Substitutions in an antibody Fv against tail protein X

The target is tail protein X from Anaerotignum, and the sequence used may be a single domain of it. The site is made mostly of strands, with adjoining loop and helix residues, and it mixes acidic side chains with hydrophobic ones.

Target sequence: MKVEILGYEDYITAEGDTFDILAFKYYTNEKLSSYIIQANLDYVDTLIFEQGISLSIPILNMTEVPESLPPWRKGETS

Starting Fv: VH: QVQLVQSGAEVKKPGASVKVSCKASGYDFNELFIHWVRQAPGQGLEWIGKINAYNGDTHFNQKFEDRATLTVDRSTSTVYMELSSLRSEDTAVYYCAKSPATGFDYWGQGTTVTVSS VL: DIQMTQSPSSLSASVGDRVTITCRTSGNIGRALAWYQQKPGKAPKLLIYNANTLADAVPSRFSGSGSGTDYTLTISSLQPEDFATYYCQHKGRNTATFGGGTKVEIK

Structure prediction before any mutation:
Amino acid sequence: MKVEILGYEDYITAEGDTFDILAFKYYTNEKLSSYIIQANLDYVDTLIFEQGISLSIPILNMTEVPESLPPWRKGETS
Amino acid sequence: QVQLVQSGAEVKKPGASVKVSCKASGYDFNELFIHWVRQAPGQGLEWIGKINAYNGDTHFNQKFEDRATLTVDRSTSTVYMELSSLRSEDTAVYYCAKSPATGFDYWGQGTTVTVSS
Amino acid sequence: DIQMTQSPSSLSASVGDRVTITCRTSGNIGRALAWYQQKPGKAPKLLIYNANTLADAVPSRFSGSGSGTDYTLTISSLQPEDFATYYCQHKGRNTATFGGGTKVEIK
């Protein structure tokens, strides 16, 4: 999977938000929470947000990478 | 219906300060970022800064960091922009706006600030 | 800070013309770019956000394209109500910058 950041959305947290909840809310995939964490490093140690915290939420474009020959074999020709 | 209603026109002398209000209605004010943008006569748009309407956190265009102040009164759903040490080049229409993703979808009507001796 | 350069600064066109406006950025902004239309005495109106997404109630003759540092607003068939000034805008993390504007005038 190839991930590209298209921009950022401003967000004010609700009580009980977590990076995983927000990744699910915005991306339907909690495994992408690292993108939100990397955009909000001041809060890297926050387990559960209180209401009212400003976050920048990356807007992601996710593209399936086609399966192909390994890169070290791409230069081989018959 | 979301509305942003700004205070009326201001005339100021160089060195003074101006405080412009922006009252939000028709939306949950505590979930908003409010941005401020100005436009000098015949010129383009210039972003001043933004405020988290819940907790008052702010970020500014570096050009205005030393002179601009943004505050919020949640009890009246109103944000204030204050610009100090006014100069003639601060003559402009000042807008408040809110954003969803990467754009500003609702704008106030604008407040004309004239700085002249 | 990201700087925005719009071109042309003005253009003259006729109803029905295809109009293209460009916006170049001093650094890669992903696709964090919006386009606005502004008429005299009025607040700007959002046309496009995220480089190519039309805002609500914006006619389909408006389109946006580009990524990285080069972006384009296109009006496929200019209408009388489209004579206005157009601005690009970058909104990053805790920053926003507008381009210098492009005035579209009646030929």

All structures and changes in binding described here come from computational prediction, not from laboratory measurement. Residues are numbered sequentially along each chain. Antibody residues are labelled heavy or light, and all others belong to the target.

At the outset, heavy F33 lies against target D10, Y11, I12 and S54, while heavy N52, Y54 and N55 gather around target G52. Heavy K50 and light K91 form salt bridges with target D10. Light R31 and A32 make backbone hydrogen bonds with target L6, and light R93 reaches target Y8, A39 and S56. Each design is built on and compared with the template, the best sequence so far, which is initially the starting Fv.

1. With heavy N30->V, heavy N52->I, light A32->V and light R93->I, predicted affinity falls sharply. No reliable complex emerges, so only the old contacts can guide us. Heavy N52 hydrogen-bonds to target S54 and the G52 backbone, and light R93 to the A39 backbone. Isoleucine side chains cannot make such bonds, a plausible cost, although the four substitutions cannot be separated.

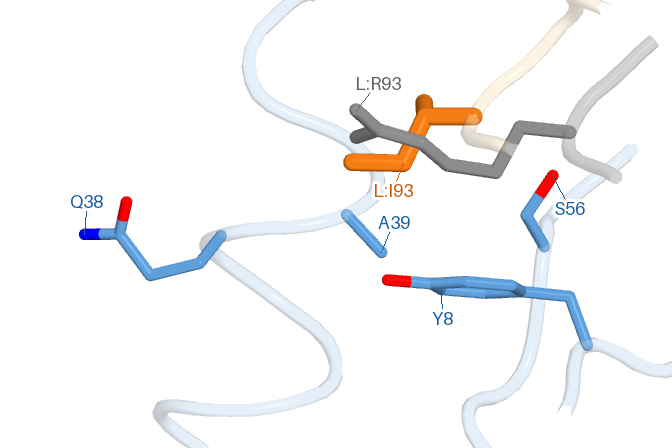
Light R93->I beside target Y8, Q38, A39 and S56, with the old side chain gray, the new one orange and target residues blue. Each close-up shows one of several predicted models, with close polar atoms joined by dashes; a bond that most other predictions lack is treated as absent in the text.

2. Heavy A53->G and A101->W leave predicted affinity essentially unchanged. Position 53 only grazes target I12 in either form. The tryptophan rests against target E9 and I59, which alanine hardly reached, and heavy H35 gains a hydrogen bond to D10. The added contact brings no evident benefit, and the template stays.

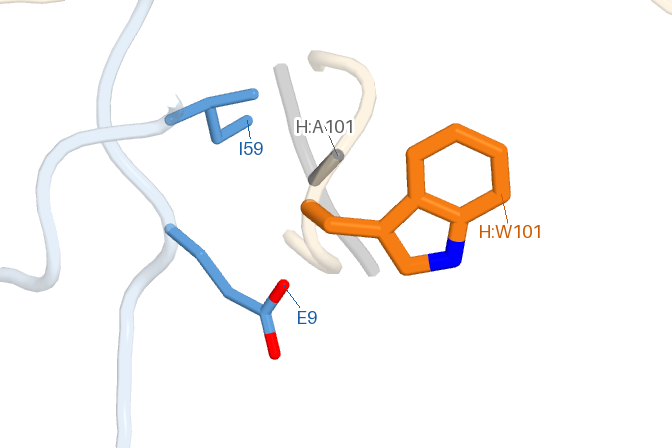
Heavy A101->W with target E9 and I59.

3. After heavy A101->E and light N94->F, the modelled interface is about as good as before. The glutamate sits close to the like charge of target E9, while the phenylalanine gives up a faint contact with S56 and finds no lasting partner. Both positions seem permissive in this template, which is retained.

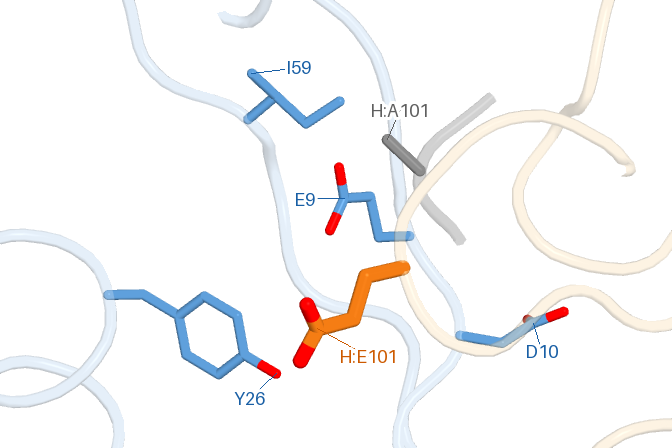
Heavy A101->E near target E9, D10, Y26 and I59.

4. Light I29->E and N94->R are predicted to stabilize the complex greatly. The arginine forms a salt bridge with target D42, whereas the glutamate loses isoleucine's slight contact with L6. Elsewhere, heavy H35 and S99 engage target D10, the heavy A101 backbone bonds to E9, and light A32 loses its bond to L6. The new charge pair and a closer heavy-chain fit may both contribute. This design becomes the template, and both substitutions are carried forward.

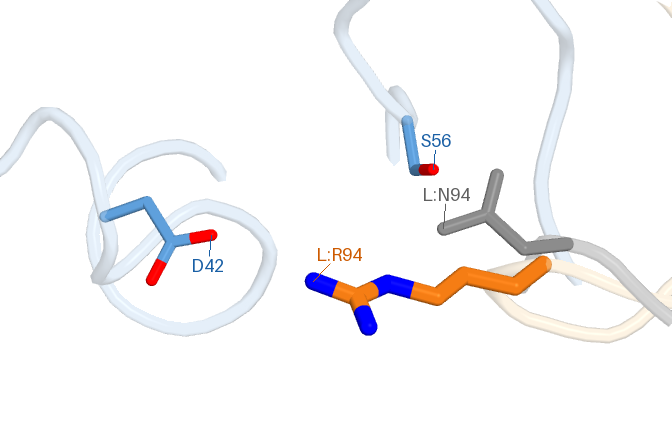
Light N94->R with target D42 and S56.

5. The design with heavy F33->L and Y54->N is predicted to bind much more weakly. Phenylalanine spanned target D10, Y11, I12 and S54, but leucine reaches only D10. Tyrosine covered target I12, Q51 and G52, but asparagine keeps only G52. Heavy N55 also loses its bond to the G52 backbone, and a new bond from heavy D57 to target Y43 does not make up the difference. Broad aromatic rings appear to suit this surface better than smaller side chains.

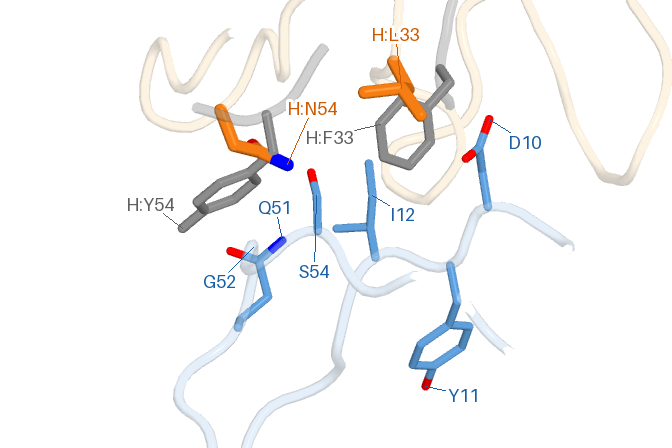
Heavy F33->L and Y54->N with target D10, Y11, I12, Q51, G52 and S54.

6. Predicted affinity rises with heavy L32->F, F33->W, K50->D and A101->G. Tryptophan keeps the contacts of phenylalanine, and its ring NH allows a hydrogen bond to the target Y11 backbone. Heavy F32 still only brushes target I12, and heavy G101 preserves the backbone bond to E9. Heavy D57 now bonds to target S54, and light R93 to the A39 backbone. Against these gains, heavy D50 replaces a salt bridge to target D10 with a like-charge approach, and heavy H35 and S99 release D10. Tryptophan is an attractive explanation, but it is not tested alone. All four substitutions enter the new template.

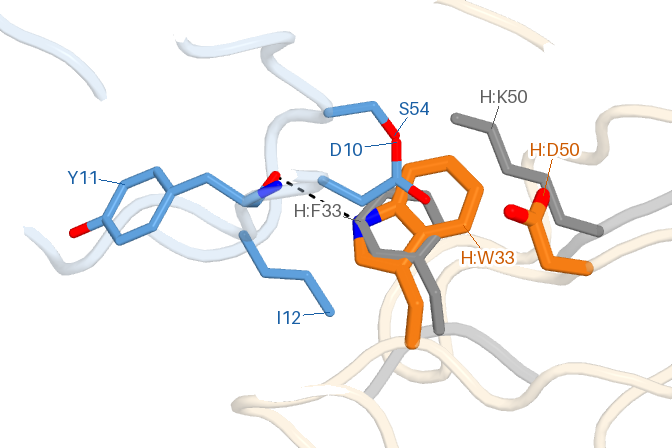
Heavy F33->W and K50->D with target D10, Y11, I12 and S54.

7. When heavy D50->G and D57->N are combined with light G30->R and R31->F, the modelled interface deteriorates markedly. Light R30 takes over the salt bridge to target E4, but light F31 lacks the old backbone bond and close contact with L6, even though light A32 regains its own bond there. Heavy N57 scarcely reaches target S54, and heavy W33 loses its hold on Y11. Removing the like charge at heavy 50 evidently cannot offset these losses.

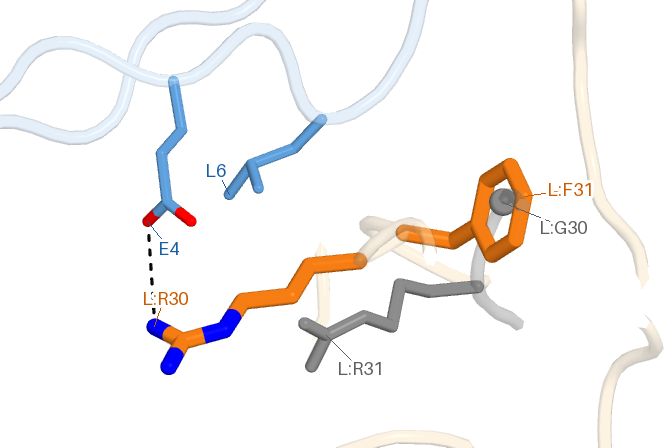
Light G30->R and R31->F with target E4 and L6, the old binder laid onto the new pose.

8. Heavy N30->V with light R31->Y has no appreciable effect on predicted affinity. Heavy 30 remains at the fringe of target I12 and Q51. The tyrosine hydrogen-bonds to target E4 and lies against E4 and L6, apparently compensating for the lost salt bridge and backbone bond. Its hydroxyl offers a polar contact that the phenylalanine of design 7 could not. The template is unchanged.

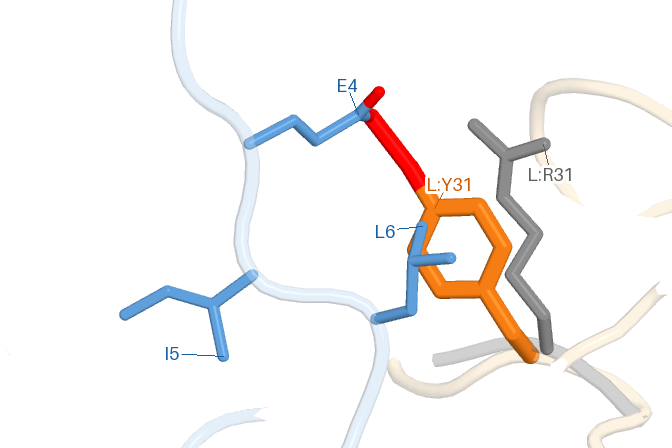
Light R31->Y with target E4, I5 and L6.

9. Heavy N52->Y and T102->R are predicted to destabilize the complex severely, and the model cannot place the antibody with confidence. In the template, the small amide of heavy N52 fits against target I12 while bonding to G52 and S54, and heavy T102 meets E9 and I59. Either larger replacement could crowd its site.

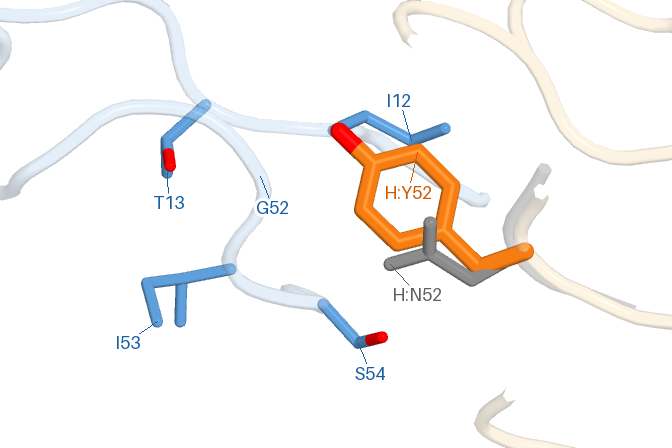
Heavy N52->Y, laid onto the earlier design's pose, with target I12, T13, G52, I53 and S54.

10. A steep fall in predicted affinity follows heavy N52->D and A53->G together with light R31->W and H90->A. No dependable binding geometry is found. Aspartate matches asparagine in size but cannot donate a hydrogen bond to the target G52 carbonyl. Light W31 also gives up the salt bridge to target E4, while light H90 had only marginal contact with L6 and G7. Since heavy A53->G was tolerated in design 2, it is a less likely cause.

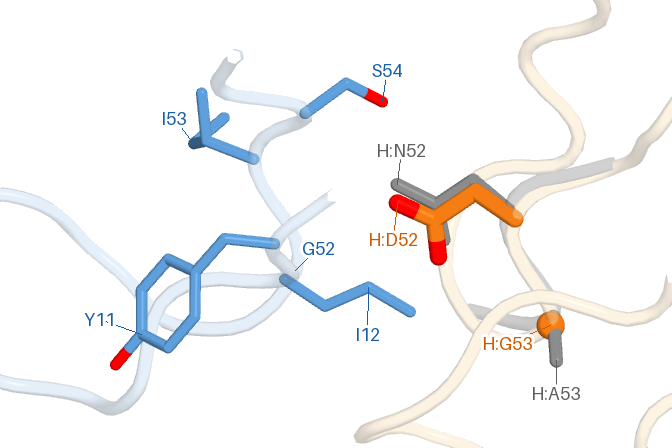
Heavy N52->D and A53->G, laid onto the earlier design's pose, with target Y11, I12, G52, I53 and S54.

11. With heavy Y54->V and G101->R, the Fv is predicted to bind far more weakly. Valine contacts target I12 and G52 but no longer Q51. Arginine lies against target E9 without forming a salt bridge, and the backbone bond made by glycine disappears, as does the backbone bond from light R93 to target S56. An opposite charge nearby seems a poor exchange for these interactions.

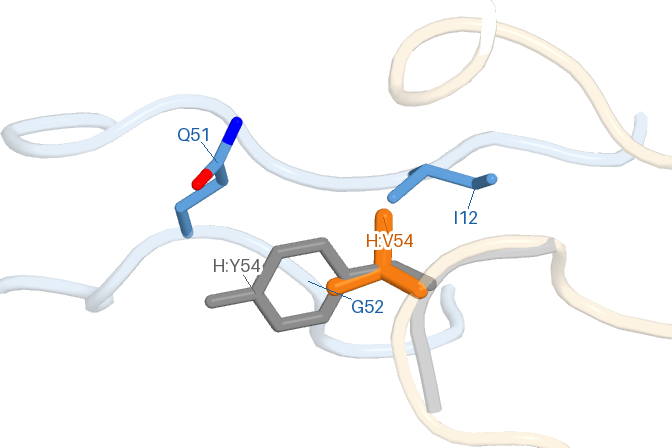
Heavy Y54->V with target I12, Q51 and G52.

12. Heavy F32->L and W33->F, which restore two starting residues, lower predicted affinity substantially. Phenylalanine covers the same target residues as tryptophan but cannot bond to the Y11 backbone. Light R93 also loses its bonds to target A39 and S56, and heavy D57 sits less closely against S54. The pair therefore matters in this template. Because heavy 32 hardly reaches the target in either form, the tryptophan is probably the larger contributor.

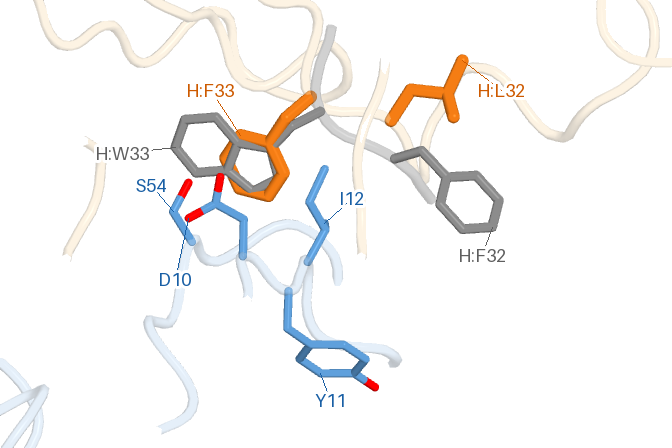
Heavy W33->F and F32->L with target D10, Y11, I12 and S54.

13. The modelled interface deteriorates greatly with heavy D50->G, D57->R and G101->S plus light K91->R, leaving no trustworthy arrangement to inspect. In the template, light K91 bonds to the target Y8 backbone and pairs with D10, heavy D57 bonds to S54, and heavy G101 to E9. Arginine keeps lysine's charge but changes its shape, and at heavy 57 it reverses the charge. Any of these changes might disturb the fit.

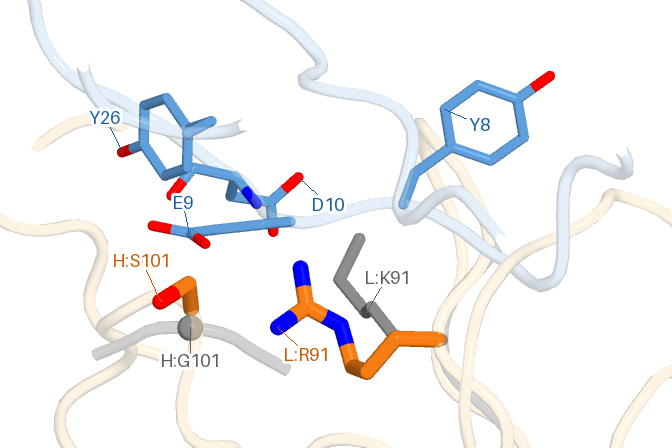
Light K91->R and heavy G101->S, laid onto the earlier design's pose, with target Y8, E9, D10 and Y26.

14. Heavy W33->F, Y54->F and G101->I, together with light R94->G, are predicted to destabilize the complex strongly. Heavy F33 loses target Y11, heavy I101 touches E9 without the backbone bond, and the bonds from heavy D57 to S54 and light R93 to S56 vanish. Heavy F54, by contrast, keeps tyrosine's contacts with target Q51 and G52. Light R94 has no persistent partner in this template, so the lost hydrogen bonds are the likelier explanation.

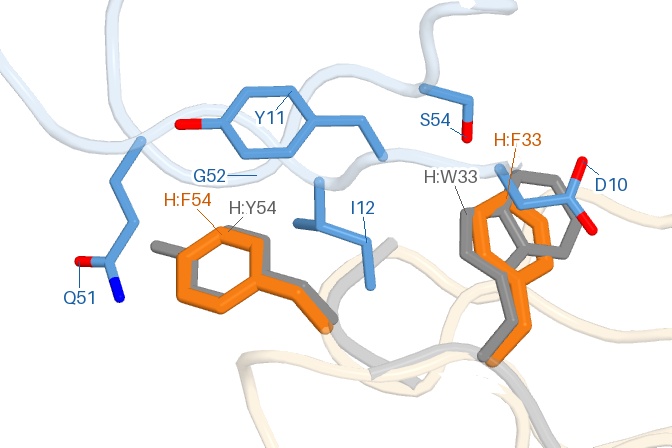
Heavy W33->F and Y54->F with target D10, Y11, I12, Q51, G52 and S54.

15. Predicted affinity drops a long way with heavy N30->L and N52->W, and the complex can no longer be modelled reliably. Heavy 30 is peripheral and accepted valine in design 8, so suspicion rests on the tryptophan. It is probably too bulky to reproduce asparagine's bonds to target G52 and S54.

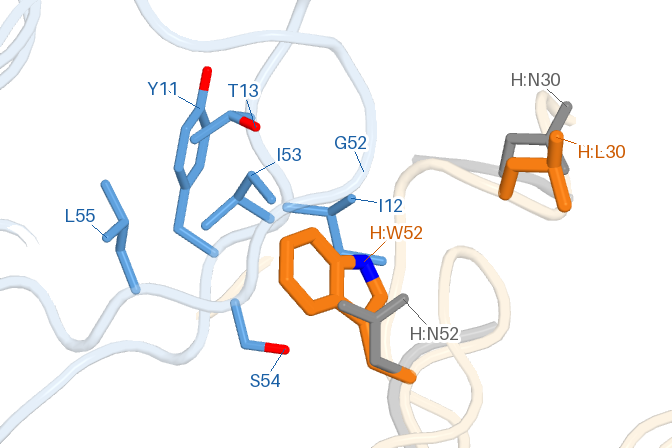
Heavy N52->W and N30->L, laid onto the earlier design's pose, with target Y11, I12, T13, G52, I53, S54 and L55.

16. The combination of heavy Y54->R, D57->E and G101->D with light L33->Y is predicted to bind much more weakly. Its position on the target is uncertain. The substitutions remove the ring over target Q51 and G52, lengthen the partner of S54, put an acid near E9 and enlarge the side chain against L6 and G7. Glutamate at heavy 101 was tolerated in design 3, so charge repulsion alone is an unconvincing explanation.

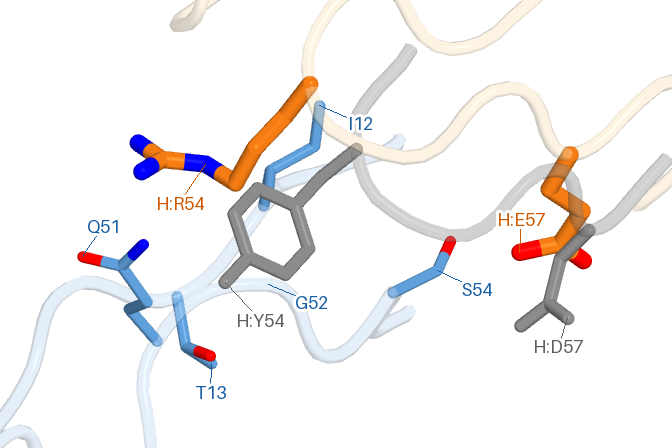
Heavy Y54->R and D57->E with target I12, T13, Q51, G52 and S54.

17. Heavy D57->E and G101->L bring a large fall in predicted affinity. Glutamate still hydrogen-bonds to target S54 but no longer nestles against it. Leucine makes only glancing contact with target E9 and lacks the backbone bond, and heavy W33 loses Y11. Longer side chains may hold the heavy chain slightly off the strands.

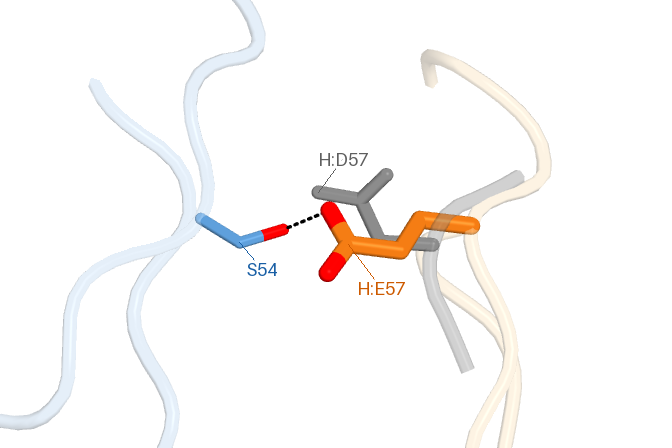
Heavy D57->E with target S54.

The best sequence overall is design 6, which carries light I29->E and N94->R with heavy L32->F, F33->W, K50->D and A101->G. Its interface is modelled with confidence, and it is predicted to bind much more tightly than the starting Fv.

Final Fv: VH: QVQLVQSGAEVKKPGASVKVSCKASGYDFNEFWIHWVRQAPGQGLEWIGDINAYNGDTHFNQKFEDRATLTVDRSTSTVYMELSSLRSEDTAVYYCAKSPGTGFDYWGQGTTVTVSS VL: DIQMTQSPSSLSASVGDRVTITCRTSGNEGRALAWYQQKPGKAPKLLIYNANTLADAVPSRFSGSGSGTDYTLTISSLQPEDFATYYCQHKGRRTATFGGGTKVEIK

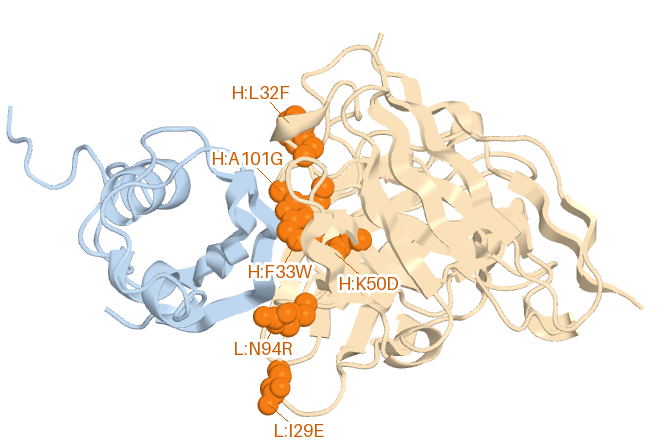
The whole final complex, with the target pale blue, the binder pale orange and side chains that differ from the start as orange spheres.

The predictions favor a binder that combines aromatic cover with hydrogen bonds to the target's backbone. Heavy 33 is best served by tryptophan, which spans target D10, Y11, I12 and S54 and bonds to Y11. Around target G52 and S54, the favored set is asparagine at heavy 52 and 55, an aromatic ring at heavy 54 and a short aspartate at heavy 57. Heavy G101 and T102 meet target E9. On the light chain, K91 pairs with target D10, R93 reaches Y8, A39 and S56, and L33 rests against L6 and G7. Light 31 accepts arginine or tyrosine, each able to engage both target E4 and L6.

The predictions argue against replacing heavy N52, shrinking the rings at heavy 33 and 54, or losing the backbone bond from heavy 101 to target E9, although that position accepted large side chains in the starting Fv. These preferences are inferred from substitutions made in groups. Charge pairing alone is an unreliable guide: the best modelled interface keeps heavy D50 beside target D10, and the salt bridge from light R94 to target D42 does not persist in it.